# Designing a minibinder against a DUF2691 family protein

The target was a DUF2691 family protein from Ornithinibacillus, possibly a single domain of it. Its binding site was a patch of strands and loops combining aromatic, aliphatic and acidic side chains.

Target sequence: MEKIGLFFRVPNTYGKVLLDLLDSLLDEDEYIWKKGNHIEILFSDDFNSEMKYIDRLKTLSNDQMKRYVSFGSYYPIIATFSGYLTNGEIGSSILNGKEFLNSSCNVLISIVDTTEVTFLSKNNAVMTDMEKKYLQYNFSDLRYMDVEECVKLRFD

Starting minibinder, 85 residues: MIDVERLAARGRQSREELGRILKALAADPETPPAMRAFIQAFIRESGLEGAEPLPAPTTREERRRFRRGDALLLLAFMEDERRRQ

This is the structural model for those sequences.
Amino acid sequence: MEKIGLFFRVPNTYGKVLLDLLDSLLDEDEYIWKKGNHIEILFSDDFNSEMKYIDRLKTLSNDQMKRYVSFGSYYPIIATFSGYLTNGEIGSSILNGKEFLNSSCNVLISIVDTTEVTFLSKNNAVMTDMEKKYLQYNFSDLRYMDVEECVKLRFD
Amino acid sequence: MIDVERLAARGRQSREELGRILKALAADPETPPAMRAFIQAFIRESGLEGAEPLPAPTTREERRRFRRGDALLLLAFMEDERRRQ
């Protein structure tokens, strides 16, 4: 288990960065998503009633997650999303790297301070795809994380 | 012109907090000149000249509050540019 996560920086601007990073996973339609305890995303457009409902949910279906990260343009100050395969057990929110490693959680994305992305996956093909997205969007400061670095991570 | 109180509320900030953040951004030498000019005009037209600039953040919560202000500034700037197109 040589690499469990990636760290990189994304631009400090409005956009659809979560969709850009997660679109392949969302198209697979195999995940249920759980929000971290603290989500601050400023959307450029006012929410309709569907988005107000989705924004209150702690656990999102894959379709709800796709609608959420596709809505308008947004600025993610801090956000964590955990992806579980639909036949897996969904527990409490993942608050740190140890919990990620010890759970059935398959993927996790965390954005801090708008520009600092951490992506964790237990699937090598998913990790390879995220590396391709990093290059495709010309992001910066790519760094790999092993298990020892992962256990020190905190999310919230 | 965007109502400063409505803008601040969108980011869950007070008018005073937004003013302090904007003053800090206007004082930052790395702020691009066009953005600095926009911020200075916004401060003047919104009556925020008296605000003391927010000091550099040292906690996670301070960084998030600073980022909320930055998010609102970027939104206002992009809307202003769109209207001039």

The binder met this site mainly through helix 4, with a contribution from helix 1. Each mutant was built on the best design so far, the incumbent, and compared with it. All structures and effects on binding described here were computed, not measured.

## The polar anchors

The first mutant was R10Y. In helix 1, R10 formed a salt bridge with target D46 and hydrogen bonds to the backbone of target F43 and S44. The predicted loss was large. No reliable binding pose emerged, perhaps because a neutral tyrosine cannot replace arginine's charge pairing.

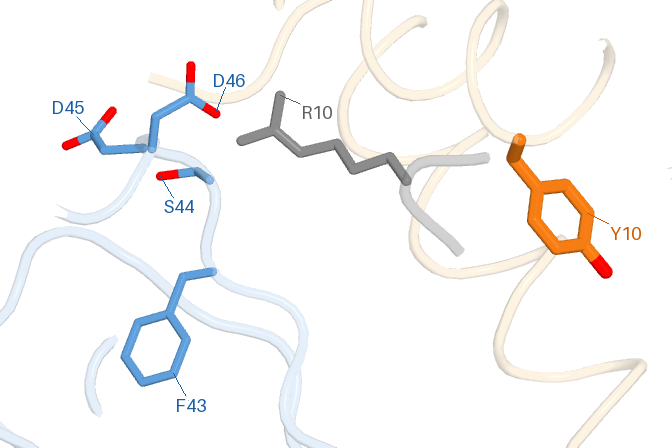
R10Y overlaid on the earlier pose near target F43, S44, D45 and D46, with the old side chain gray, the new one orange and target residues blue. These views use one predicted model apiece and draw its polar contacts as dashes; the description keeps to bonds found in a majority of the models.

D70I replaced a helix 4 aspartate that hydrogen-bonded to target N12 and Y75. It scored far below the incumbent. The complex could not be modelled with confidence; isoleucine has no polar side-chain atoms, so it probably left both partners unsatisfied.

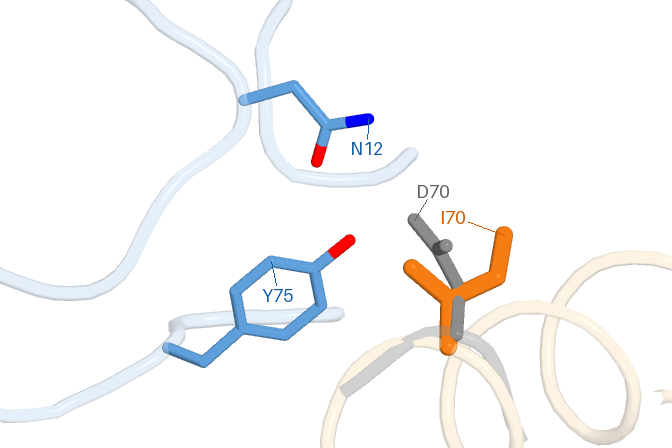
D70I beside target N12 and Y75.

## The hydrophobic face of helix 4

L74F altered a leucine lying against target Y14 and Y75. Predicted affinity decreased sharply. The binder's placement became uncertain, suggesting that a rigid ring fitted poorly where leucine had met the two tyrosines.

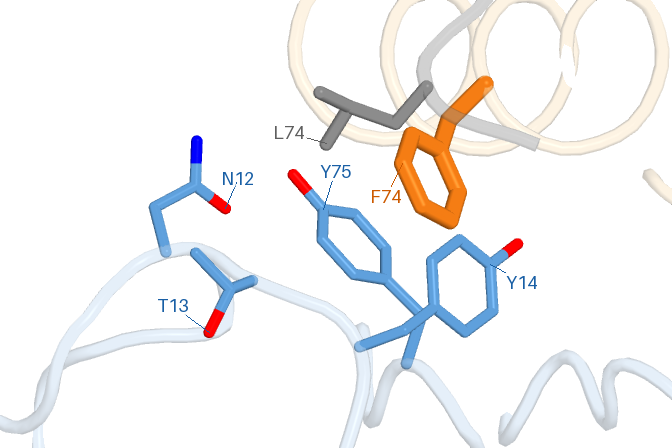
L74F among target N12, T13, Y14 and Y75.

A71G removed the methyl group from an alanine that touched target Y75 and made a backbone hydrogen bond to target Y14. The mutation was predicted to be advantageous, and the mutant became the incumbent. G71 kept the hydrogen bond but gave up the Y75 contact. Glycine usually destabilizes a helix, but here it may have let the backbone settle closer to the target.

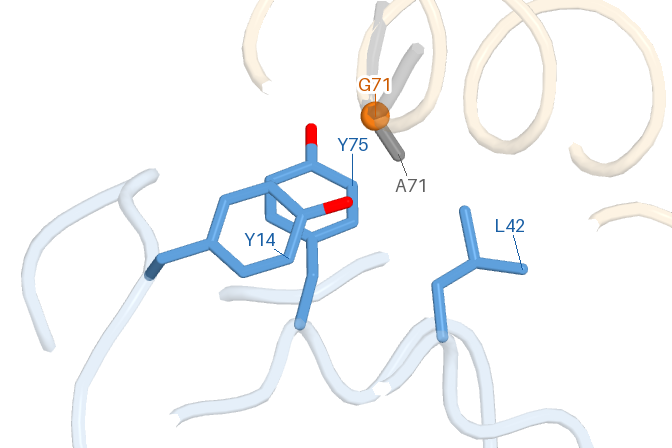
A71G near target Y14, L42 and Y75.

L72Y changed the leucine resting on target L42. The predicted effect was strongly negative. No dependable pose was found, and tyrosine may have been too long or too polar for this aliphatic contact.

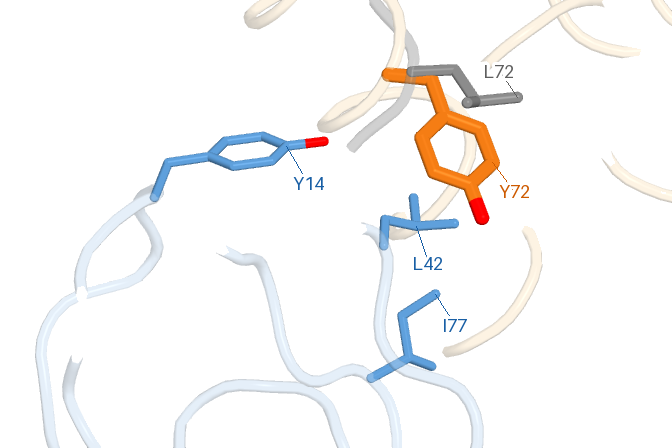
L72Y superimposed on the earlier pose, with target Y14, L42 and I77.

R64L+R83A combined two helix 4 mutations. R64 lay against target I77 and I78, whereas R83 had no persistent partner on the target. The pair gave a large predicted gain and joined A71G in the incumbent. L64 touched only I78, and A83 made no lasting contact. Leucine plausibly suited this nonpolar spot better than a charged arginine, although neither mutation was tested alone.

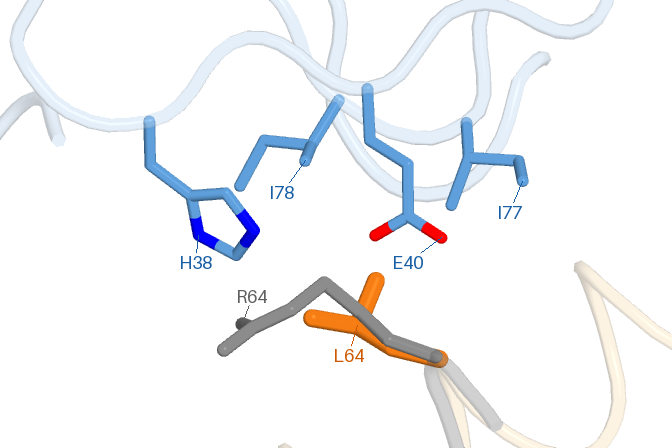
R64L with target H38, E40, I77 and I78.

## The arginines of helices 1 and 4

In the incumbent, R10 still bonded to target D46 and the backbone of target F43. R10Y+L54A replaced it along with a loop leucine that had no steady target contact. This mutant scored below the incumbent. Y10 kept the F43 hydrogen bond and leaned on target L42, but both R10's and R6's salt bridges to D46 disappeared. The new packing apparently did not repay the lost charge pairing.

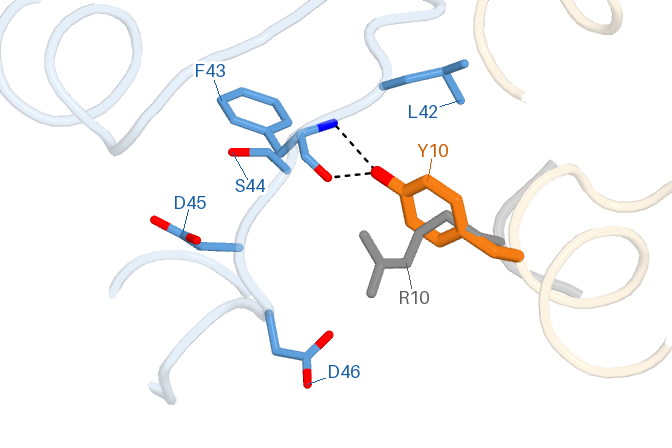
R10Y near target L42, F43, S44, D45 and D46.

R63N+R67Y changed two helix 4 arginines. R63 only grazed target D113. R67 formed a salt bridge with D113, hydrogen-bonded to its backbone and to target N12, and lay against target Y75, I77, D113 and T114. The pair was predicted to be severely damaging. It yielded no credible pose. Removal of the well-connected R67 was the likelier cause, though the two effects were not separated.

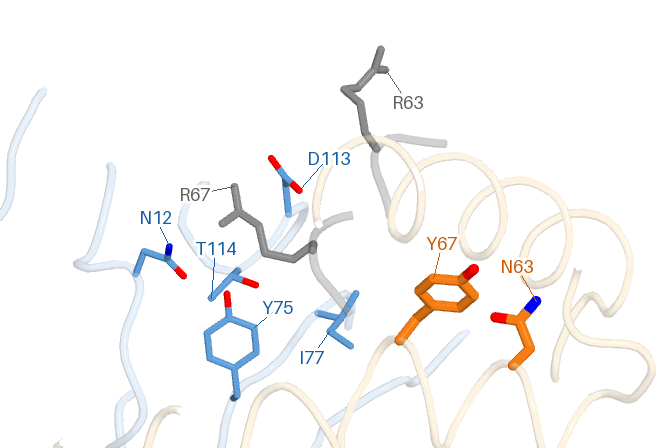
R67Y and R63N placed on the earlier pose, with target N12, Y75, I77, D113 and T114.

R10Y was then made alone in the current incumbent, again removing the arginine that bonded to target F43 and D46. Predicted affinity fell steeply. Y10 touched only target L42, and R67 lost its hydrogen bond to target N12. Every mutant carrying Y10 had thus fared poorly, consistent with a need for positive charge here. The contacts did not establish why the loss was milder alongside L54A.

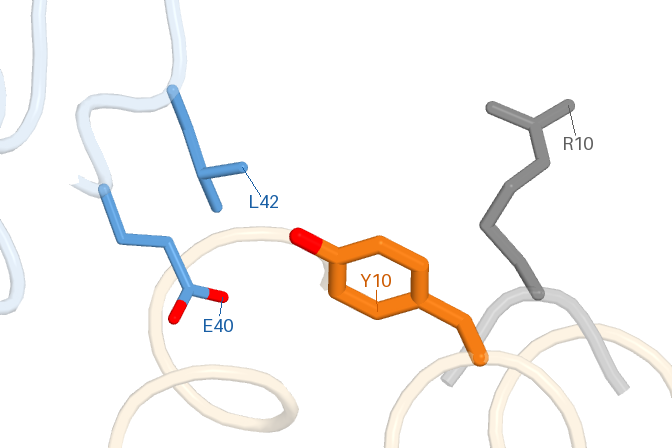
R10Y with target E40 and L42, the old binder overlaid on the new pose.

## Around target N12 and Y14

A51F+D70Q changed a loop alanine with no stable target contact and the aspartate that hydrogen-bonded to target N12. The predicted effect was negative. F51 found no lasting partner, and Q70 merely brushed target N12 and Y75. R60 gained a hydrogen bond to the backbone of target D156, but R67 lost its contacts with target N12, Y75 and I77. The longer glutamine may have disturbed its neighbour.

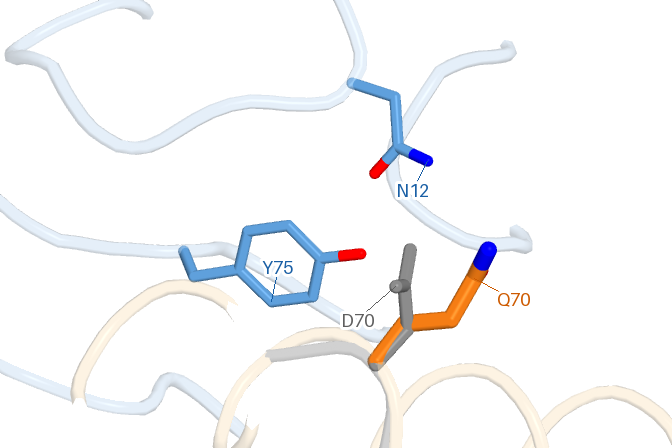
D70Q beside target N12 and Y75.

L75F+E79D altered a leucine packed against target Y14 and S44 and a glutamate that just reached S44. The mutant scored far below the incumbent. It could not be placed reliably on the target. Crowding by phenylalanine was a plausible cause, but the shortened acid could also have contributed.

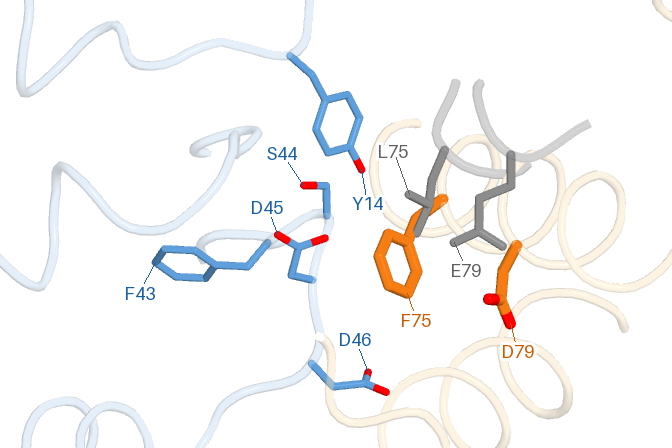
L75F and E79D overlaid on the earlier pose, with target Y14, F43, S44, D45 and D46.

S14T+D70Q paired a change to a binder loop serine, which lacked a steady target contact, with replacement of the aspartate bonded to target N12. A large predicted loss followed. T14 did not engage the target, and Q70 again only skimmed target N12 and Y75. R60 gained the same backbone hydrogen bond, while R67 let go of N12 and Y75. The recurring pattern pointed toward glutamine as the cause.

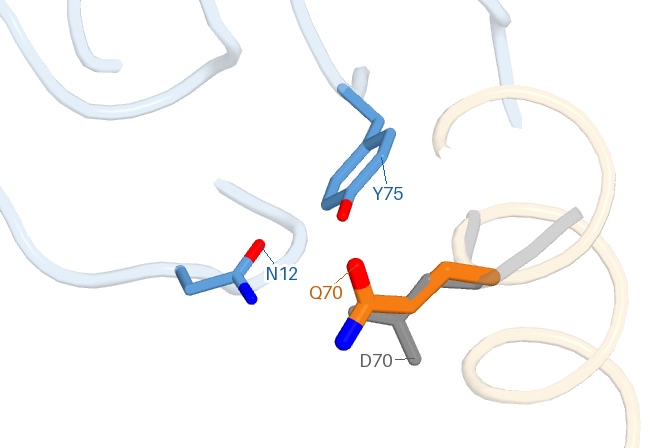
D70Q from the S14T+D70Q mutant, near target N12 and Y75.

D70Q alone isolated the change to the aspartate that bonded to target N12. It was predicted to be highly damaging. The faint Q70 contacts and the R60 and R67 changes recurred, and R6 also lost its salt bridge to target D46. Since both isoleucine and glutamine scored poorly, aspartate's short reach and negative charge probably mattered, perhaps by positioning R67. The contacts left unexplained the smaller loss with A51F.

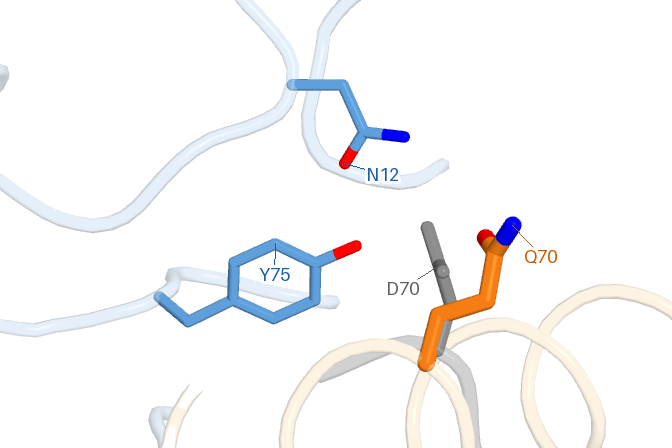
The single mutation D70Q with target N12 and Y75.

L74Y revisited the leucine lying against target Y14 and Y75. Predicted affinity decreased greatly. Y74 kept both contacts and added one with target N12, but R67 lost its hydrogen bond to that residue. Together with L74F, this suggested that an aromatic ring was too bulky here, even when it touched more of the target.

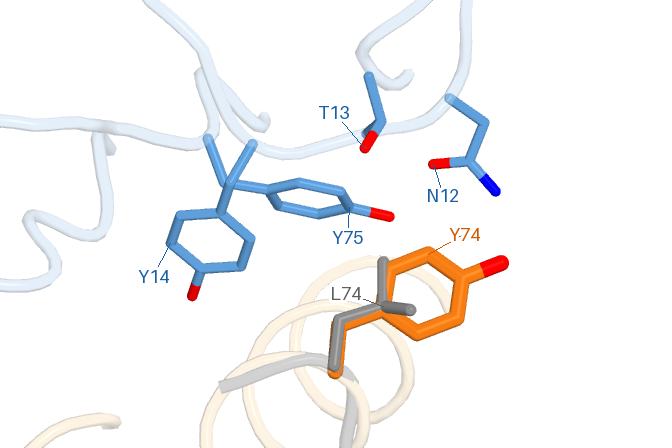
L74Y among target N12, T13, Y14 and Y75.

## The periphery of the interface

F42Y added a hydroxyl to a phenylalanine in the binder's helix 3 that had no consistent target contact. The mutant scored far below the incumbent. Y42 also stayed clear of the target, yet R67's hydrogen bond to target N12 vanished. The contacts offered no direct explanation, though the hydroxyl may have disturbed the binder's own packing.

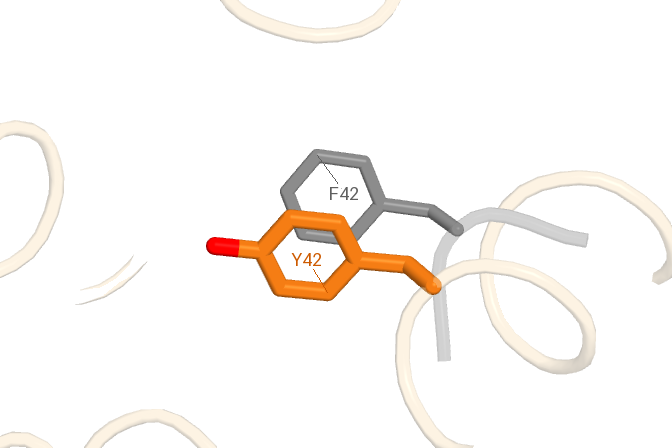
F42Y in the binder, with no target residue close enough to be drawn.

R6K+E79A replaced a helix 1 arginine that formed a salt bridge with target D46 and the glutamate that lightly touched target S44. The predicted loss was large. Neither new residue held a target contact, and R67 parted from target N12 and T114. Lysine retains the charge but may have lacked the reach and hydrogen-bonding geometry of arginine; a contribution from E79A could not be excluded.

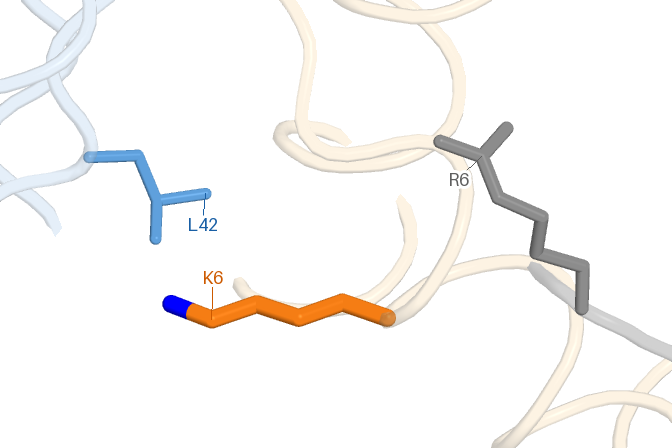
R6K near target L42, with the old binder superimposed on the new pose.

## What the target wants from a binder

The best design was A71G+R64L+R83A. It scored far above the starting binder, and its interface was modelled with confidence.

Final sequence: MIDVERLAARGRQSREELGRILKALAADPETPPAMRAFIQAFIRESGLEGAEPLPAPTTREERLRFRRGDGLLLLAFMEDERARQ

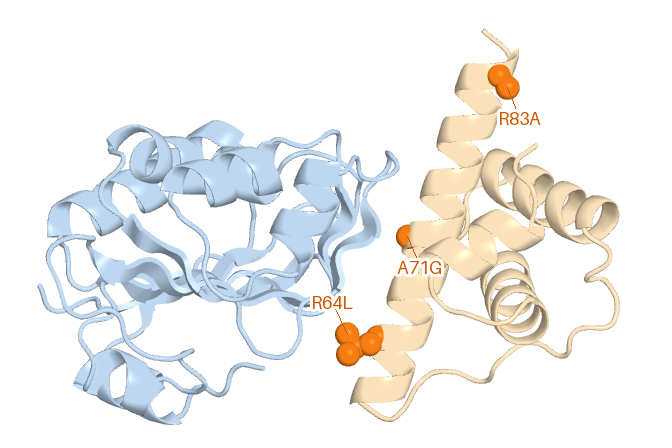
The final complex, with the target pale blue, the binder pale orange and side chains that differ from the start as orange spheres.

The predictions favored a compact, nonpolar face on helix 4. L72 met target L42, L74 met target Y14 and Y75, and L75 and M78 also covered Y14. Glycine was preferred to alanine at binder position 71, where the backbone bonded to Y14. Leucine at position 64, against target I78, was favored in combination with R83A.

Around this face, the modelled interface paired arginines with the target's acids: R6 and R10 with D46, R67 with D113, R68 with E40, and R60 with D156. R60, R68 and M78 were never mutated, so their importance remained untested. The short, acidic D70 and its neighbour R67 both hydrogen-bonded to target N12, and many low-scoring mutants lost that R67 bond.

The predictions argued against aromatic rings at binder positions 10, 72 and 74, against isoleucine or glutamine at 70, and against tyrosine at 42. On the evidence of double mutants only, they also favored keeping R6, R67 and L75. Overall, they favored close aliphatic packing with an intact polar network over larger side chains that added contacts.